# Nanobody substitutions against a Flavobacteriales thioesterase

The target, a thioesterase from Flavobacteriales: MSFVYHANYVKYFEMGRISWLRNLGFSYKEMEEQGILLPVIELKINFRQSARFDDELTLLTKLIKKPSYTIEFKYEIFKKEEIITFGYTKLIFIKSSNNKPIRCPLNILEAINLEP

The starting nanobody, numbered sequentially along the chain: QVQLVESGGGSVQAGGSLRLSCAASGSDFRIWRRGWFRQAPGKEREGVAALRGRRGSTYYADSVKGRFTVSLDNAKNTVYLQMNSLKPEDTALYYCAASEYNSINPGNPAGIDYWGQGTQVTVSA

Computed backbone of the complex, before any changes:
Amino acid sequence: MSFVYHANYVKYFEMGRISWLRNLGFSYKEMEEQGILLPVIELKINFRQSARFDDELTLLTKLIKKPSYTIEFKYEIFKKEEIITFGYTKLIFIKSSNNKPIRCPLNILEAINLEP
Amino acid sequence: QVQLVESGGGSVQAGGSLRLSCAASGSDFRIWRRGWFRQAPGKEREGVAALRGRRGSTYYADSVKGRFTVSLDNAKNTVYLQMNSLKPEDTALYYCAASEYNSINPGNPAGIDYWGQGTQVTVSA
Repeated sequence: MSFVYHANYVKYFEMGRISWLRNLGFSYKEMEEQGILLPVIELKINFRQSARFDDELTLLTKLIKKPSYTIEFKYEIFKKEEIITFGYTKLIFIKSSNNKPIRCPLNILEAINLEP
Repeated sequence: QVQLVESGGGSVQAGGSLRLSCAASGSDFRIWRRGWFRQAPGKEREGVAALRGRRGSTYYADSVKGRFTVSLDNAKNTVYLQMNSLKPEDTALYYCAASEYNSINPGNPAGIDYWGQGTQVTVSA
């Protein structure tokens, strides 16, 4: 059994933000059907501790601030109770027809702001 | 600071029901995960039930599925745990929990930002 290759944490971060969107009632598929893409434009990773491939890991995903043209996520990965990796991604909302930036869709903003 | 206050614990005979409440207050209350954990004497704290996100799915531990229901009253900022068909093995200190983080493994206490002080549930045979 080998250690987790560090690039695999990028896949874990993606899983986290997919789950986050689904918990709001949205998916990448629905966004793409509406002509909206959400590519990553910034990625930061801080490795604190190695993990083995068969380790049970807990992935935490948090929205940093209210979205604008961009949406920013913070990630924490734990092995048991120990943090092993911190992460950050910035993504940008793009209209697929012309590849130009757009603001976060209103229905997503409203879902984020349903509580005070 | 977010503060969580549990209520509704107590003693009940096996087969009975209890409803736990968790009122949330504080100046920075943006909760993505709200739920209940429990800890029996000599055991590790375990996730019981949770709401994931604002409109996400519910999580239930296998041991409570079909018997417990978690719900949210947004107007009161209150999370409930309806516990039916209680068994002696449900005896534990029940904690309200909340987090600004979404978690892939919602039964794990990692990443919980706020804990209540706990309310005792005792189920007699």

Every structure and binding outcome described here was predicted computationally, and none was measured.

1. The first design combined R34A in the nanobody's CDR1 with R54S in CDR2, and its predicted affinity was lower than the starting sequence's. R54 had rested against target L24 and E115, while R34 had no consistent partner. Shortening residue 54 may have cost that packing, but the complex could not be modelled reliably, and either substitution could have been responsible.

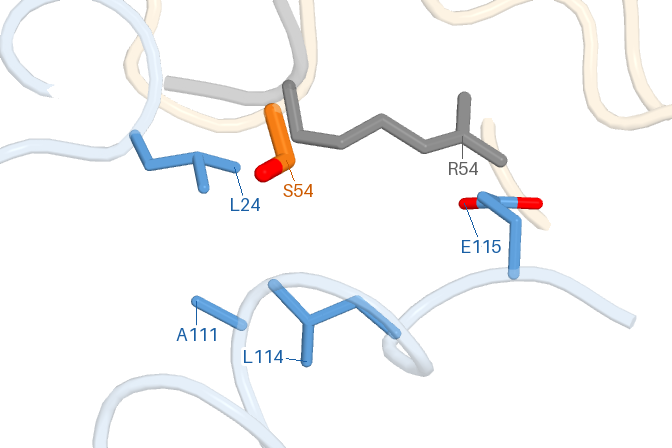
R54S overlaid on the earlier pose near target L24 and E115, with the old side chain gray, the new one orange and target residues blue. Only one of the repeated predictions is pictured each time, with dashes for its possible hydrogen bonds; the description keeps to bonds found in a majority of the models.

2. Pairing R54N with A110W in CDR3 reduced predicted binding. The arginine beside target L24 and E115 became a shorter amide, and the alanine against target F78 became a bulky indole. No trustworthy pose emerged to show how either was accommodated.

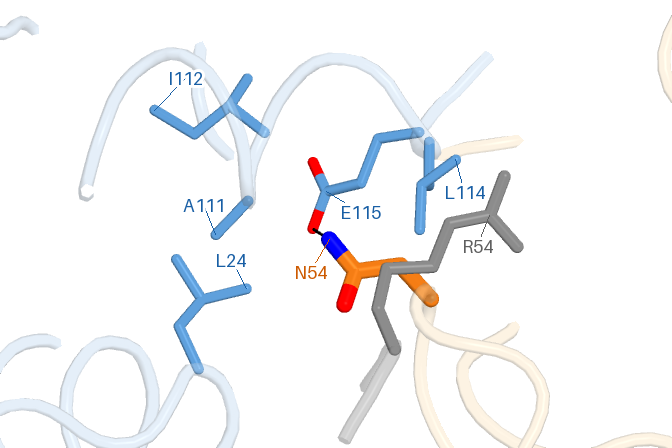
R54N, with target L24, L114 and E115.

3. G111R, made alone, gave a predicted loss. This CDR3 glycine had only grazed target L60. Arginine may have crowded the site or restricted the loop's backbone, although the binder's placement was too uncertain to tell.

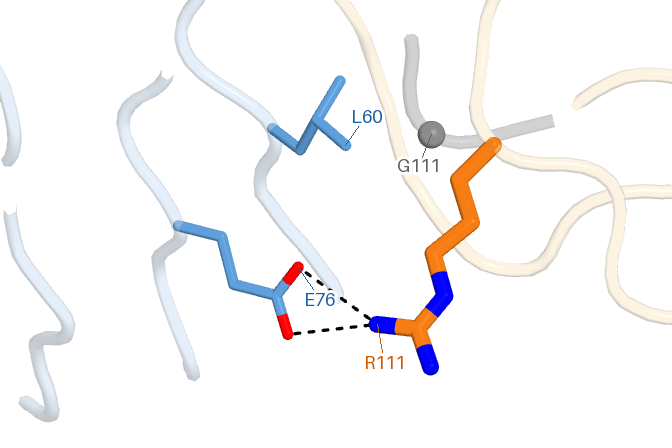
G111R, with target L60 and E76.

4. The design carrying S57D and Y101F was predicted to bind worse. S57 in CDR2 had no stable contact, whereas Y101 in CDR3 had lain across target L60, T61, K62, K74 and E76 and hydrogen-bonded to E76. Phenylalanine lacks the hydroxyl for such a bond, but without a dependable pose the new aspartate could not be excluded as the cause.

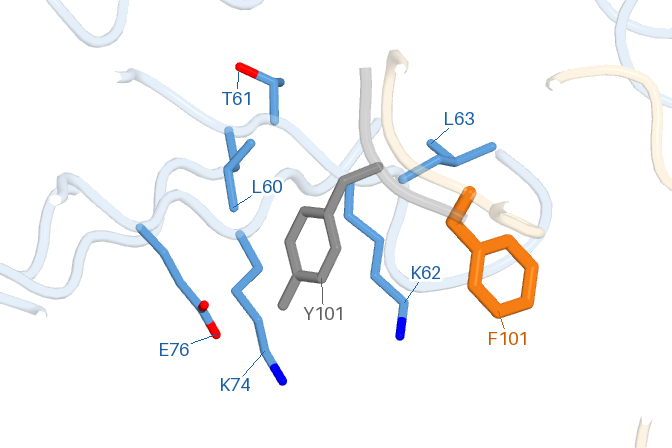
Y101F overlaid on the earlier pose, with target L60, K62, K74 and E76.

5. With R34Y and R54L, predicted affinity fell. Leucine might have suited target L24, but it lacked arginine's charge near E115, and no convincing complex was obtained. Every replacement of R54 had come with a second substitution, so its importance was only suggested. The starting nanobody remained the running best.

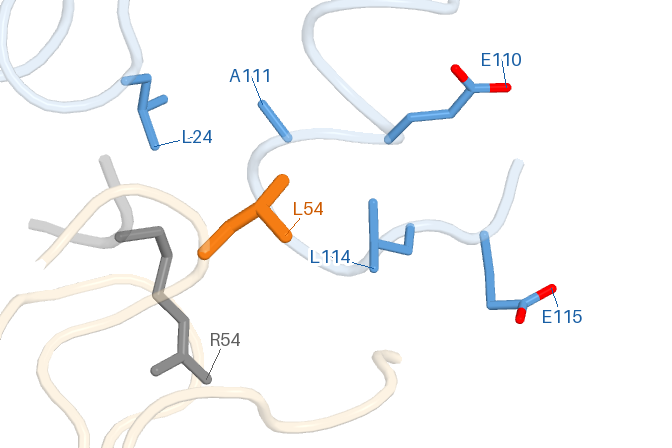
R54L, with target L24, L114 and E115.

6. F29Y and N102L together improved predicted binding. In CDR1, Y29 reached target L114, where phenylalanine had made no lasting contact. In CDR3, L102 gave up asparagine's hydrogen bonds to target S19 and N23 and packed against S19 and W20, keeping the backbone bond to T61. This helical patch may favor a hydrophobic partner, although the new CDR1 contact could also explain the result. Both substitutions were carried forward.

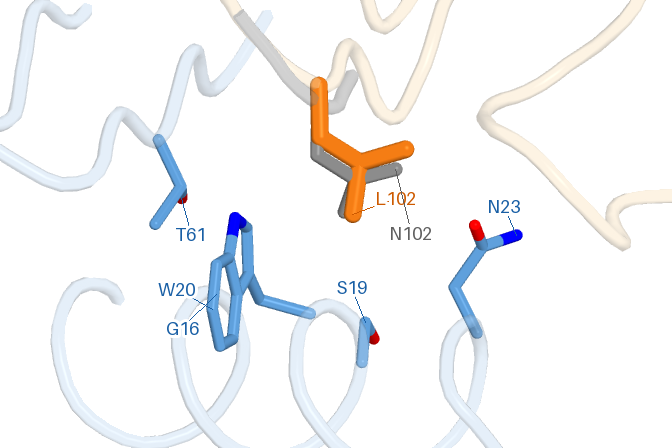
N102L, with target S19, W20, N23 and T61.

7. Adding Y101W and I104N produced a large predicted gain. W101 lost the hydrogen bond to target E76 but still covered L60, T61, K62 and E76, and extended onto K74 and Y75. N104 kept the main-chain pairing with target L59, added another hydrogen bond to that backbone and touched T58. A broad ring across the strands and an amide beside accessible backbone both made chemical sense, though their contributions were not separated. This became the running best.

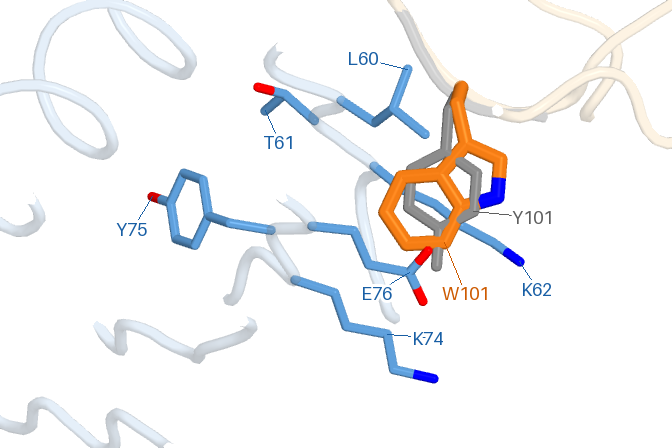
Y101W, with target L60, K62, K74, Y75 and E76.

8. E100S with A110K left predicted binding essentially unchanged. In CDR3, S100 replaced the salt bridge to target K62 with a hydrogen bond, while K110 retained the contact with target F78 and formed a salt bridge to E81. One ion pair may have offset the other, or neither mattered much. The substitutions were not kept.

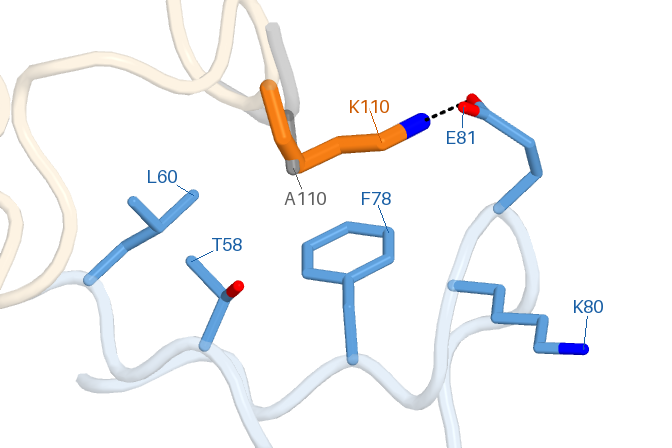
A110K, with target F78, K80 and E81.

9. After the single CDR2 substitution R52I, predicted affinity was higher. Both side chains only brushed target N23, although binder L102 now packed against that residue too. The direct contacts offered little explanation; a compact, uncharged side chain may have helped the neighboring loops settle. I52 joined the running best.

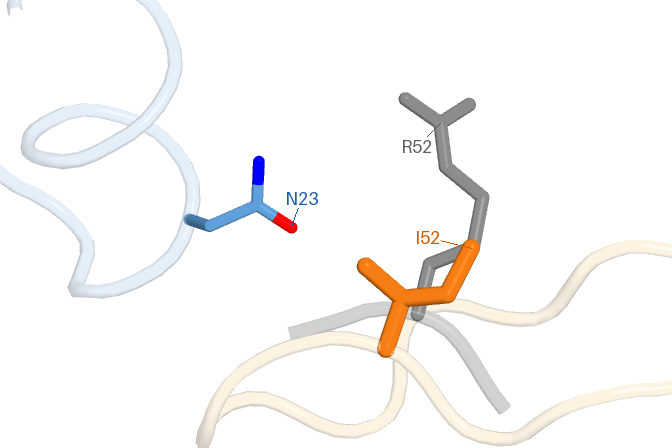
R52I, with target N23.

10. L102I and A110Y came next, and predicted affinity rose. I102 stayed against target S19 and W20, exchanged packing on N23 for T61, and preserved the backbone bond. Where alanine had met only target F78, Y110 also contacted T58, K80 and E81 and hydrogen-bonded to the backbones of K80 and E81. Elsewhere, binder Y29 moved from target L114 to K66 and I112, and binder R54 gained a bond to the L114 backbone. Tyrosine's wider reach was a plausible contributor, but was not isolated. Both substitutions were retained.

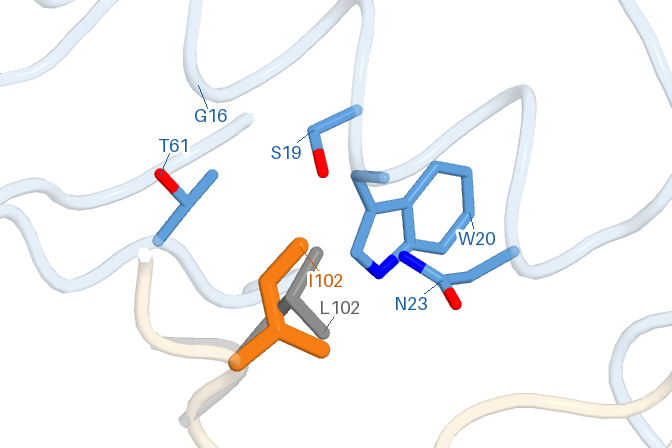
L102I, with target S19, W20, N23 and T61.

11. Combining I52F with Y110R brought a predicted loss against the new running best. F52 packed against target N23, as I52 by then did. R110 kept contact with target T58, F78 and E81 and made a salt bridge to E81, but lost K80 and the backbone hydrogen bonds. Charge pairing may have been a poor substitute for tyrosine's fit, though the larger residue 52 and rearranged contacts around N23 could also have mattered.

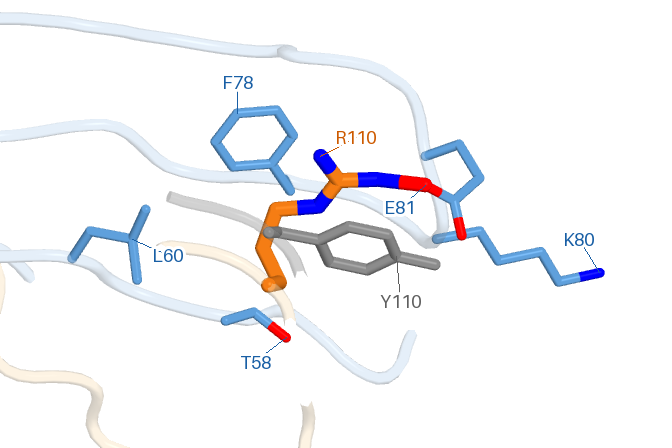
Y110R, with target T58, F78, K80 and E81.

12. Predicted binding with I31L and I102W was reduced. Residue 31 in CDR1 lost only a marginal contact with target P116. W102 kept the backbone bond to target T61 but packed against G16, S19 and L59 instead of S19, W20 and T61, while binder Y29 lost K66 and I112. The indole was perhaps too large for the space that leucine and isoleucine had occupied. Neither substitution was kept.

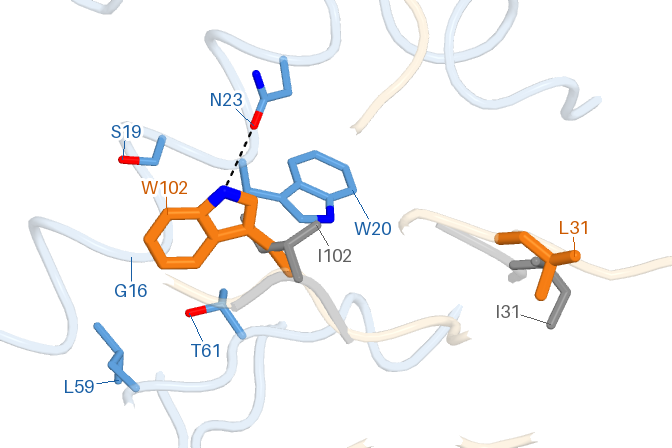
I102W and I31L, with target G16, S19, W20, L59 and T61.

13. N104L plus Y110Q lowered predicted affinity. L104 kept the main-chain pairing with target L59 and reached M15, but could not reproduce asparagine's additional bonds to the L57 and L59 backbones. Q110 still touched target F78 and E81 and bonded to K80, yet lost T58 and the bond to E81. Thinner hydrogen bonding at both sites probably contributed, and the running best stood.

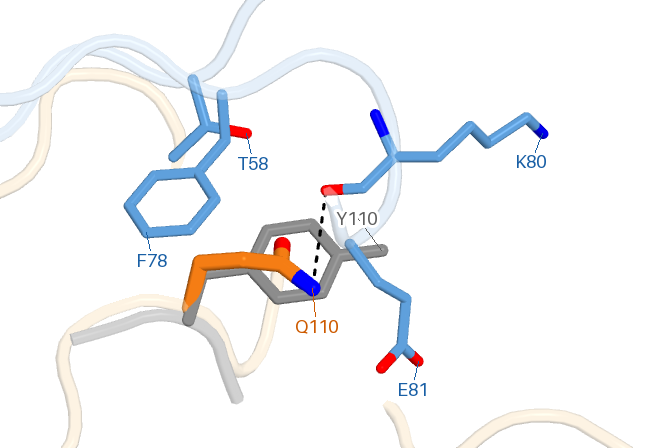
Y110Q, with target T58, F78, K80 and E81.

14. With L51W alone, the nanobody was predicted to bind worse. This CDR2 leucine had scarcely reached target P116, and tryptophan found no regular partner. Binder W32 and R54 lost contacts with target N23, although binder N105 gained a hydrogen bond to E56. The effect looked indirect, perhaps from added bulk displacing the loops, and L51 was retained.

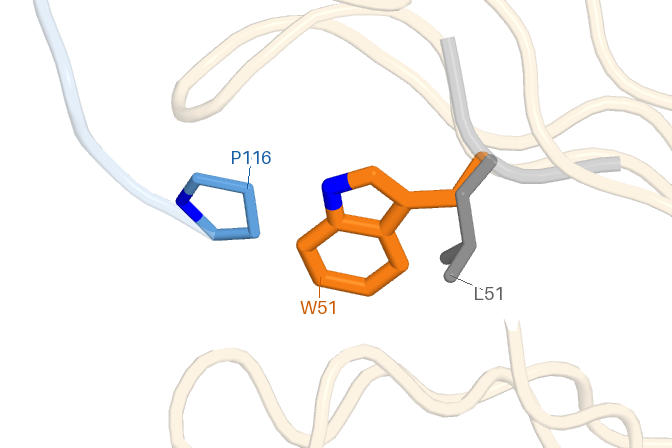
L51W, with target P116.

15. R30I and W101R gave a large predicted loss. I30 in CDR1 found target I112 and L114, where arginine had no settled contact. R101 formed a salt bridge with target E76 and stayed on L60, T61 and K62, but no longer covered K74 and Y75, and the binder shifted. Losing the broad aromatic surface was a likely cause, though I30 might also have drawn the binder out of position. The design was dropped.

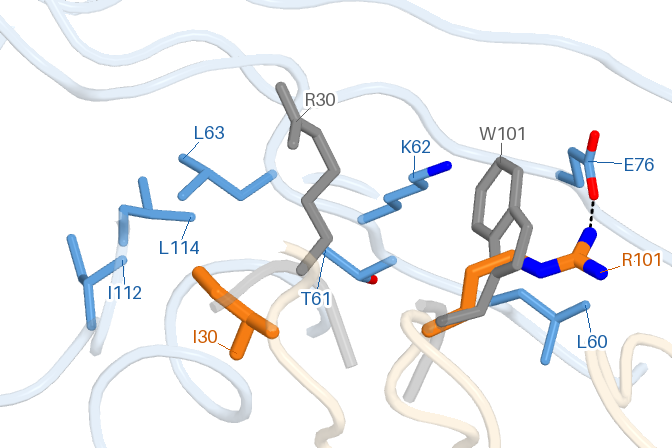
W101R and R30I, with target L60, K62, E76, I112 and L114.

16. With Y29L and Y110D, predicted affinity fell sharply below the running best. L29 lost target K66 and I112 and merely skimmed E115. D110 kept only packing on target F78 and a bond to the E81 backbone. Both substitutions removed aromatic surface, and a carboxylate near E81 may have added repulsion.

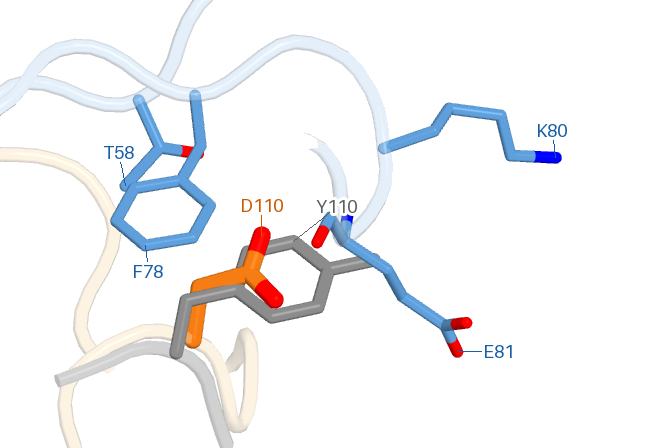
Y110D, with target T58, F78, K80 and E81.

17. Y29V by itself reduced predicted binding. Like leucine, valine failed to reach target K66 and I112 and made only glancing contact with E115. Binder W32, R55 and I102 also lost contacts. This isolated a preference for tyrosine over valine, probably reflecting its reach, and Y29 stayed.

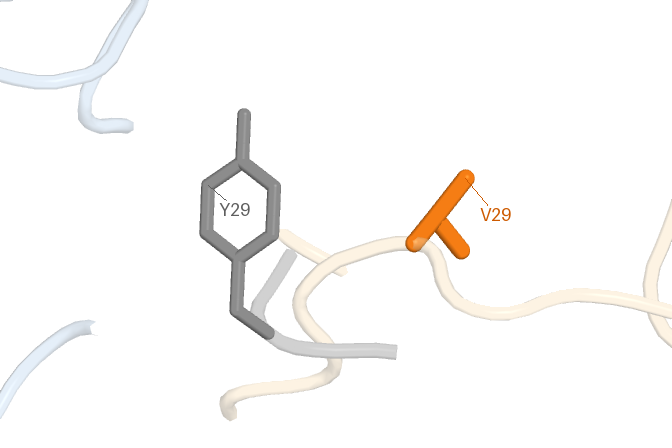
Y29V, with the earlier binder overlaid on the new pose and no target residue near enough to draw.

The best overall was design 10, which carried F29Y, R52I, Y101W, N102I, I104N and A110Y. Its interface was confidently modelled, and its predicted affinity was far higher than the starting nanobody's.

Its sequence: QVQLVESGGGSVQAGGSLRLSCAASGSDYRIWRRGWFRQAPGKEREGVAALIGRRGSTYYADSVKGRFTVSLDNAKNTVYLQMNSLKPEDTALYYCAASEWISNNPGNPYGIDYWGQGTQVTVSA

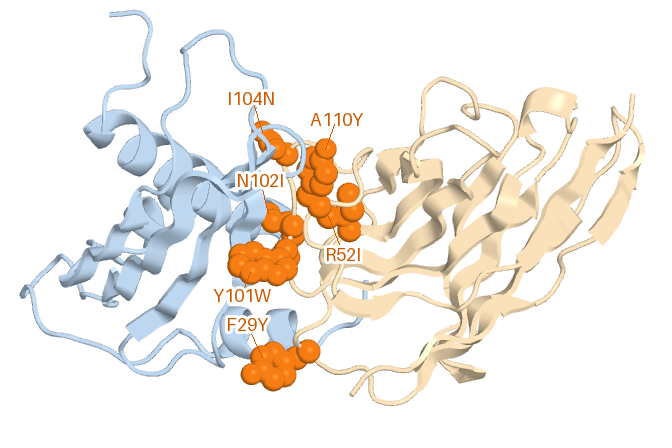
The whole final complex, with the target pale blue, the binder pale orange and side chains that differ from the start as orange spheres.

Against this target, the predictions favored a CDR3 that combined close packing with hydrogen bonds to the target's backbone. That meant tryptophan at binder position 101, spanning target L60 to K62 and K74 to E76; a medium-sized aliphatic residue at 102, against target S19 and W20; asparagine at 104, bonding to target L57 and L59; and tyrosine at 110, lying on target F78 and bonding to K80 and E81. These preferences came from paired substitutions, so their individual weights remained uncertain.

Outside CDR3, single substitutions supported tyrosine at 29, beside target K66 and I112, and isoleucine over arginine at 52. The favored design also retained W32 and R54 around target N23 and L24. The predictions argued against tryptophan at binder position 51 and arginine at 111 and, less directly, against tryptophan at 102 or an acid at 110. Designs that traded the aromatic packing at 101 or 110 for a salt bridge were predicted to bind worse.